Biochemist: The target is a bacterial YCII-related domain-containing protein.

Target sequence: MLHLLSLHYTGSEEAAEPFVEDHVSYLDRHHRDGTFLVSGQTTPTSIGGAIVAHGVDRATIEQITAQDPFVANGVATYSVTTIIPGRVHPDLAGLLNPAG

Starting minibinder: MNKDVSKMSFKDIKELFMEMQRRDPELARIYQKYKRLLRNAESYEERKRIFRRYKRALRRFFAKHGPEYGKYAEAVLKFLENWVFKF

Structure prediction before any mutation:
């Protein structure tokens, strides 16, 4: 399963500033463990961000999003869209299906 | 009045950085230039290139203002790096 995580600020973008170091650490941990494949800011940046995640079930990714310091401190929320990949670029196929 | 940088939050560092800009128009011009360039960047690689230039400009600015500003320079850069690349 692949999860598309859309993060939206609940107020101003700047309200998240006090928690940014913890948020970056949170993202780094999940990039390191392979759950987060891509993360990025929206354009415009005032909306929020987005993450592409995989390798865990829906219940697990919902728990992971709840642990984001931005969510825990009330400055952002996530929307989660879970897909079963239908077409995959060949360079990503091994990454998304590591069982070989 | 000395501030202990090791105890300052990112909120405190941002407030200090904004105060420095009010006192020094050169710093305000650097901030506004790179804020605009980062807002308009269209790729991660472009953001990285712009931020490297921003760091160099800030380090040159802080170096001109002696060791007092050097005390805060790395804290400001750490905050800005976290904020610019928060995703």
């Amino acid at each position: 399963m692949l999860h598309l995580l859309s993060l939206h600020y609940t107020g101003s973008e700047e309200a998240a500033e006090p928690f940014v170091e913890d948020h970056v650490s949170y993202l780094d941990r999940h990039h390191r463990d392979g759950t987060f494949l891509v993360s990025g800011q929206t354009t415009p940046t005032s909306i929020g961000g987005a993450i592409v995640a995989h390798g865990v079930d829906r219940a697990t990714i919902e728990q992971i999003t709840a642990q984001d310091p931005f969510v825990a401190n009330g400055v952002a929320t996530y929307s989660v869209t879970t897909i079963i990949p239908g077409r995959v670029h060949p360079d990503l196929a091994g990454l998304l299906n590591p069982a070989g | 009045m000395n501030k202990d940088v090791s105890k300052m939050s990112f909120k405190d560092i941002k407030e200090l950085f904004m105060e420095m800009q009010r006192r020094d128009p050169e710093l305000a011009r650097i901030y506004q230039k790179y804020k605009r360039l980062l807002r308009n960047a269209e790729s991660y690689e472009e953001r990285k290139r712009i931020f490297r230039r921003y760091k160099r400009a800030l380090r040159r600015f802080f170096a001109k203002h002696g060791p007092e500003y050097g005390k805060y320079a790395e804290a400001v850069l750490k905050f800005l790096e976290n904020w610019v690349f928060k995703f």

Structural biologist: All structures here are predicted, and the outcomes are computed from them rather than measured.

Biochemist: What happens with binder mutations R47N+F87Y?

Structural biologist: R47 grazes target Q41, while F87 rests against target residues including L7, H23 and Q41. The modelled interface deteriorates. No reliable pose emerges, and neither mutation can be blamed alone. The starting design remains the template.

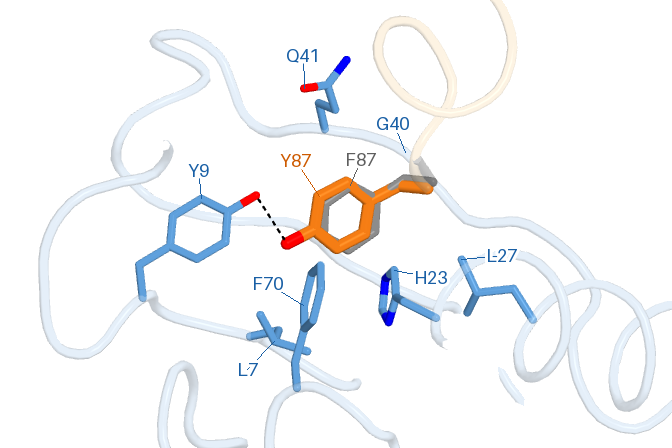
Binder F87Y, old side chain gray and new orange, with target residues including L7, H23 and Q41 in blue. Throughout, dashed lines are the polar contacts of just the one model drawn; the description keeps to bonds found in a majority of the models.

Biochemist: And K14Y+W83V?

Structural biologist: K14, in helix 1, forms a salt bridge with target E17; W83, in helix 4, touches target E13, A16, E17 and V20. The modelled interface improves greatly, making this the template. Y14 lies against target E17 and P18, and V83 against E17. The added ring, the reduced bulk or both may improve the fit.

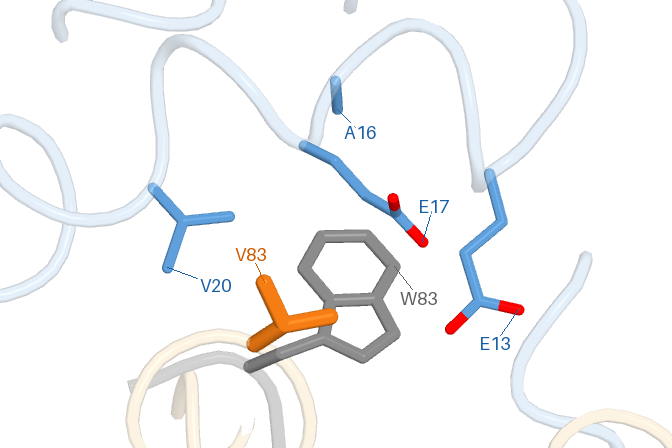
Binder W83V with target E13, A16, E17 and V20.

Biochemist: How does F10Y+F87L compare?

Structural biologist: F10, in helix 1, contacts target P18, V20 and E21; the terminal F87 touches target H23, L27 and Q41, among others. Here the modelled interface deteriorates sharply. L87 keeps many contacts, while Y10 loses target V20 and hydrogen-bonds to E17's backbone. The hydroxyl may displace the ring, though neither mutation is isolated.

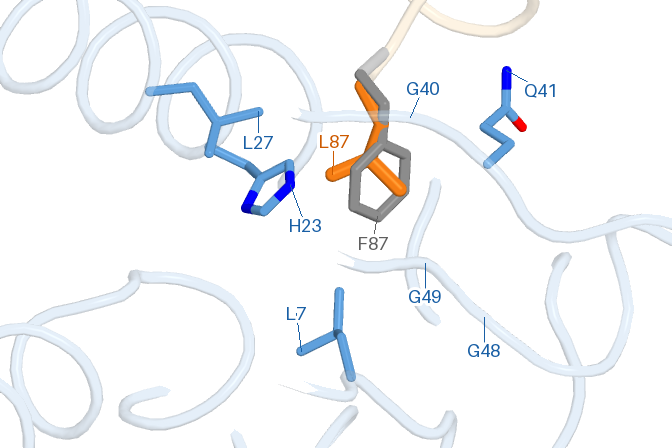
Binder F87L with target L7, H23, L27 and Q41.

Biochemist: What about Y31D?

Structural biologist: Y31, in helix 2, hydrogen-bonds to target E17. The modelled interface deteriorates badly, with no dependable pose. Aspartate is probably too short, and its charge could repel that glutamate.

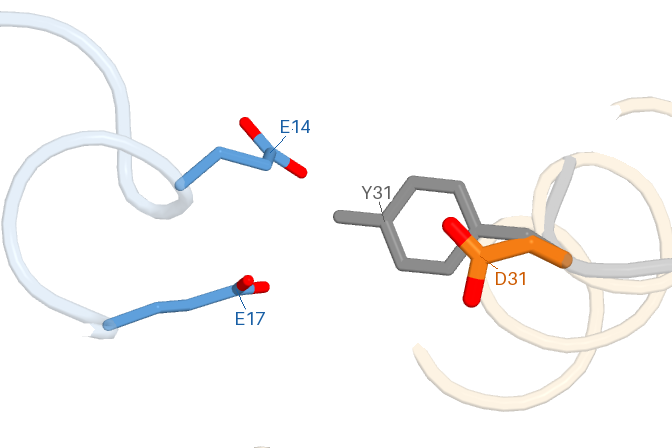
Binder Y31D, overlaid on the template's pose, with target E14 and E17.

Biochemist: And Y31F?

Structural biologist: This removes just the hydroxyl that bonds to target E17. Again the modelled interface deteriorates greatly. F31 finds no consistent contact, suggesting that the hydrogen bond matters and a ring alone is insufficient.

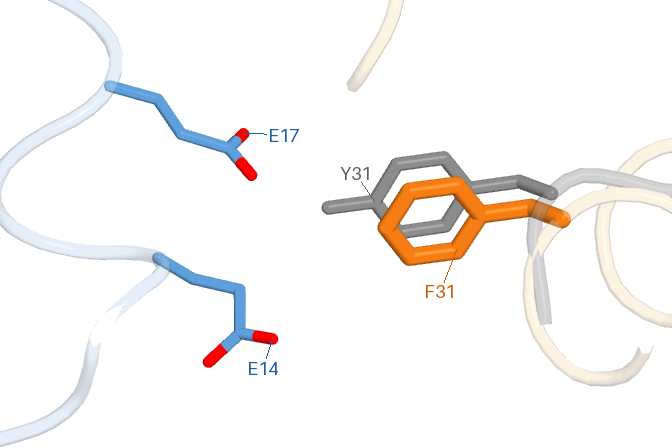
Binder Y31F with target E14 and E17.

Biochemist: What does K11L do?

Structural biologist: K11, in helix 1, leans on target P18 and F19. With leucine, the modelled interface deteriorates severely, and the binder's placement is uncertain. Lysine may offer both a long stem for packing and a charge suited to this acidic helix.

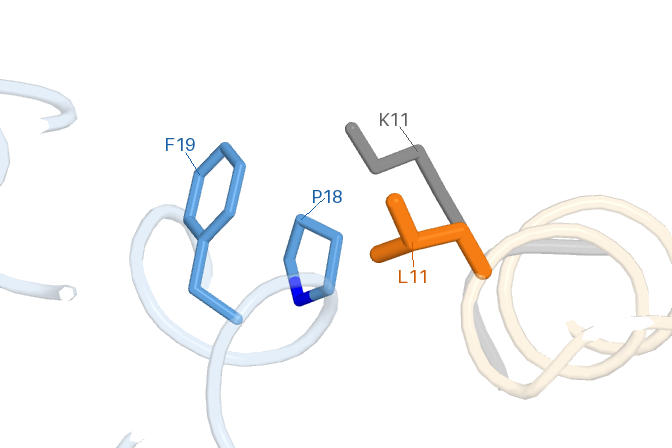
Binder K11L, overlaid on the template's pose, with target P18 and F19.

Biochemist: How does K86T fare?

Structural biologist: K86, in the binder's tail, touches target V20 and hydrogen-bonds to Q41. The modelled interface deteriorates. T86 meets target V20 and F70 but not Q41, which also loses its backbone hydrogen bond from binder V84. Threonine may be too short to secure the tail there.

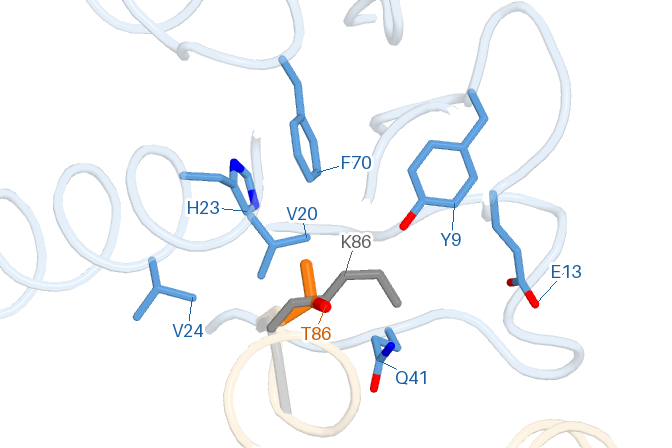
Binder K86T with target V20, Q41 and F70.

Biochemist: What about F10P?

Structural biologist: F10's ring spans target P18, V20 and E21. This candidate's modelled interface deteriorates steeply. P10 reaches only E21, and binder V84 and K86 lose their bonds to target Q41. Proline covers less surface and may also disturb the helix.

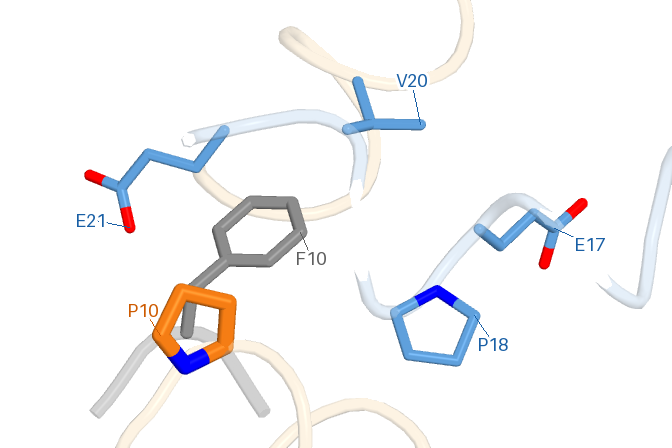
Binder F10P with target P18, V20 and E21.

Biochemist: And F87Q?

Structural biologist: F87 contacts target H23, L27, G40, Q41 and G49, with a backbone hydrogen bond to S39. The modelled interface improves, and this candidate becomes the template. Q87 merely brushes target V24, so the contacts do not explain the gain.

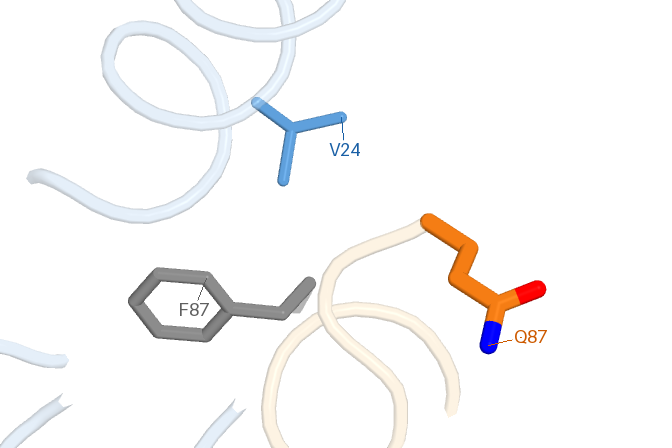
Binder F87Q with target V24, the earlier binder overlaid on the new pose.

Biochemist: What follows from V83Y?

Structural biologist: V83 sits against target E17 and V20. The modelled interface deteriorates heavily, leaving no convincing pose. Tyrosine probably crowds the target helix, consistent with the earlier gain when tryptophan gives way to valine.

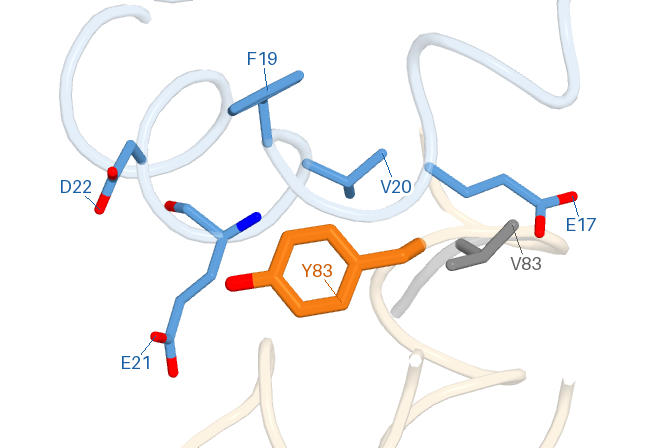
Binder V83Y, overlaid on the template's pose, with target E17 and V20.

Biochemist: How about F10I?

Structural biologist: Isoleucine replaces the ring lying on target P18, V20 and E21, and the modelled interface deteriorates greatly. The binder cannot be placed reliably. A branched side chain apparently cannot stand in for the flat ring, despite being hydrophobic.

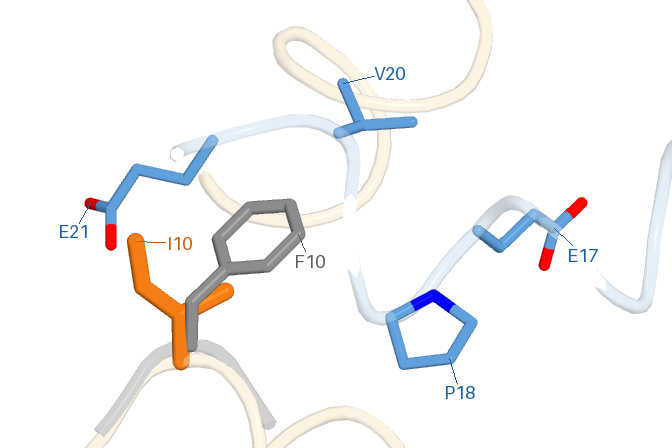
Binder F10I, overlaid on the template's pose, with target P18, V20 and E21.

Biochemist: And Y14W?

Structural biologist: Y14 covers target E17 and P18. The modelled interface is essentially unchanged, so the template keeps tyrosine. W14 touches the same residues, suggesting that either aromatic face serves.

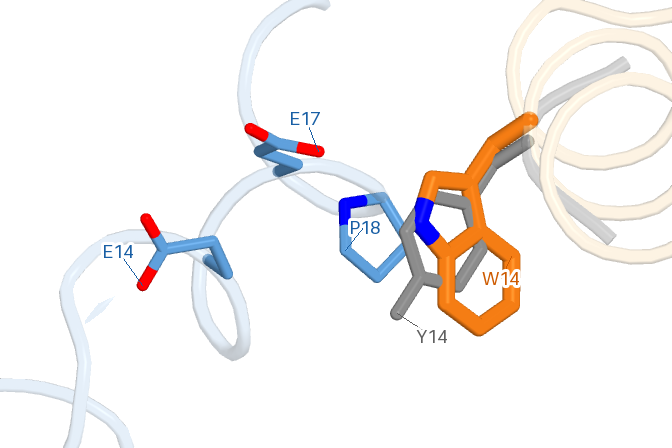
Binder Y14W with target E14, E17 and P18.

Biochemist: What does F10M give?

Structural biologist: The template's F10 meets target P18, V20 and E21. With methionine, the modelled interface deteriorates sharply. M10 retains only E21, perhaps because a flexible chain covers this patch less well than a rigid ring.

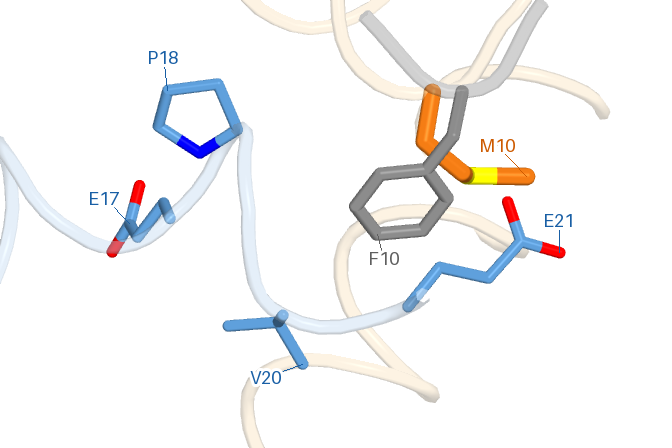
Binder F10M with target P18, V20 and E21.

Biochemist: And F10Y+V83K?

Structural biologist: F10 touches target P18, V20 and E21, and V83 touches target E17 and V20. The modelled interface deteriorates badly. Y10 keeps its partners, while K83 forms a salt bridge with E17 but leaves V20, and hydrogen bonds to target Q41 disappear. The charge pair seemingly cannot compensate, although either mutation could be responsible.

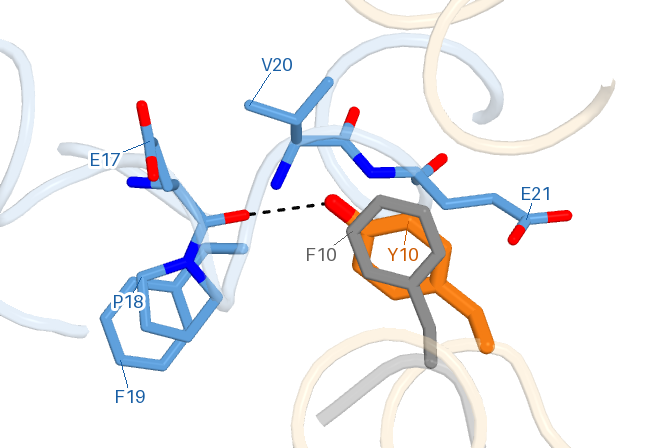
Binder F10Y with target P18, V20 and E21.

Biochemist: What happens with K11I?

Structural biologist: K11 lies along target P18 and F19. The modelled interface deteriorates severely. I11 contacts target Q41 instead, and binder R39 and V83 lose packing contacts, suggesting a shifted binder. As with leucine, hydrophobicity seems a poor substitute for lysine's reach and charge.

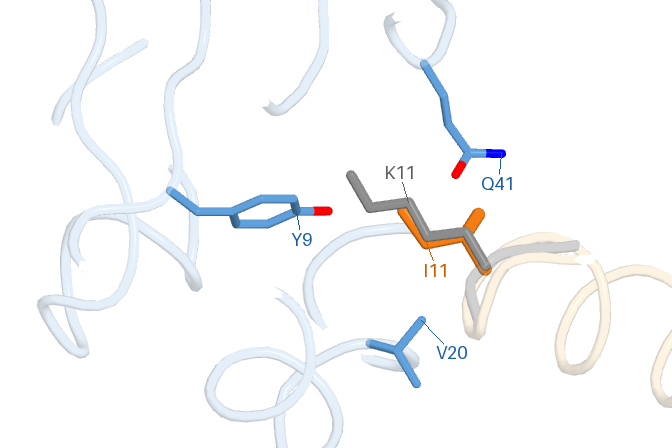
Binder K11I with target Y9, V20 and Q41, the earlier binder overlaid on the new pose.

Biochemist: How does N82K fare?

Structural biologist: N82, in helix 4, only skims target V20. The modelled interface improves, so the template takes this mutation. K82 rests against target V24, probably thanks to its longer side chain.

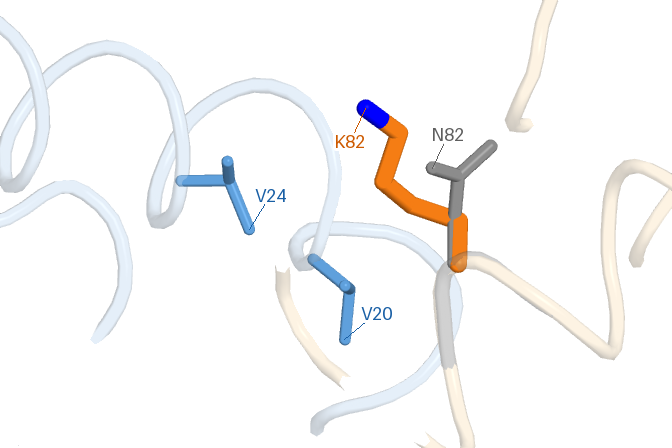
Binder N82K with target V20 and V24.

Biochemist: What about R39S+V84L?

Structural biologist: R39, in helix 2, contacts target P44 and S46 and bonds backbone to backbone with T45; V84 makes a backbone hydrogen bond to target Q41. The modelled interface deteriorates greatly. Both bonds survive, and S39 adds hydrogen bonds to T45 but loses the packing. That loss may matter, though leucine's effect cannot be separated.

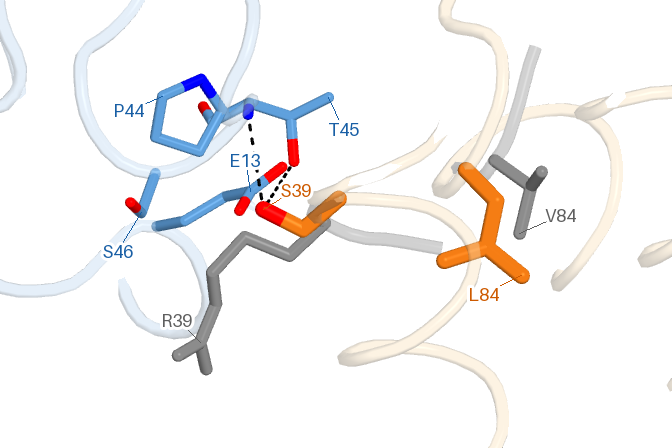
Binder R39S+V84L with target E13, P44, T45 and S46.

Biochemist: And F10P on this template?

Structural biologist: F10 still covers target P18, V20 and E21. Once more the modelled interface deteriorates steeply. P10 keeps only E21, while binder K35 switches its salt bridge from target E14 to E17, suggesting that the ring helps position the whole binder.

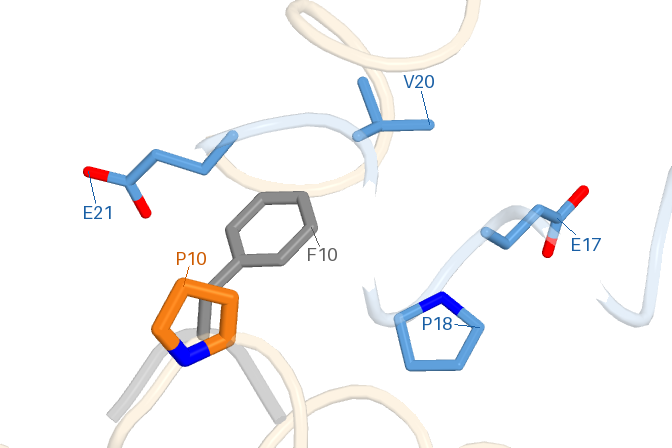
Binder F10P with target E17, P18, V20 and E21.

Biochemist: Which candidate ranks highest overall?

Structural biologist: The one carrying K14Y+N82K+W83V+F87Q, whose interface is confidently predicted and ranks far above the start.

Its sequence: MNKDVSKMSFKDIYELFMEMQRRDPELARIYQKYKRLLRNAESYEERKRIFRRYKRALRRFFAKHGPEYGKYAEAVLKFLEKVVFKQ

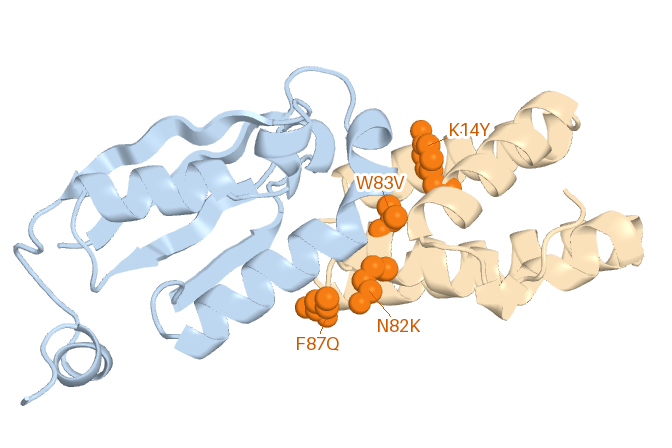
The final complex, target pale blue and binder pale orange, with side chains that differ from the start as orange spheres.

Biochemist: So what does this target want from a binder?

Structural biologist: The predictions favor covering the target's acidic helical stretch from E14 to V24. On the binder, that means phenylalanine at 10 against target P18, V20 and E21, lysine at 11, and tyrosine or tryptophan at 14. Binder Y31 supplies a hydroxyl for target E17, and binder K35 pairs with target E14. Helix 4 does best with a long lysine at 82 and a compact valine at 83.

They also favor keeping binder R39 along target P44 to S46, and binder V84 and K86 bonded to target Q41. At binder position 87, glutamine outranks phenylalanine despite touching less. The binder changes to avoid are proline or aliphatic chains at 10, branched hydrophobics at 11, loss of the hydroxyl at 31, a bulky ring at 83 and threonine at 86.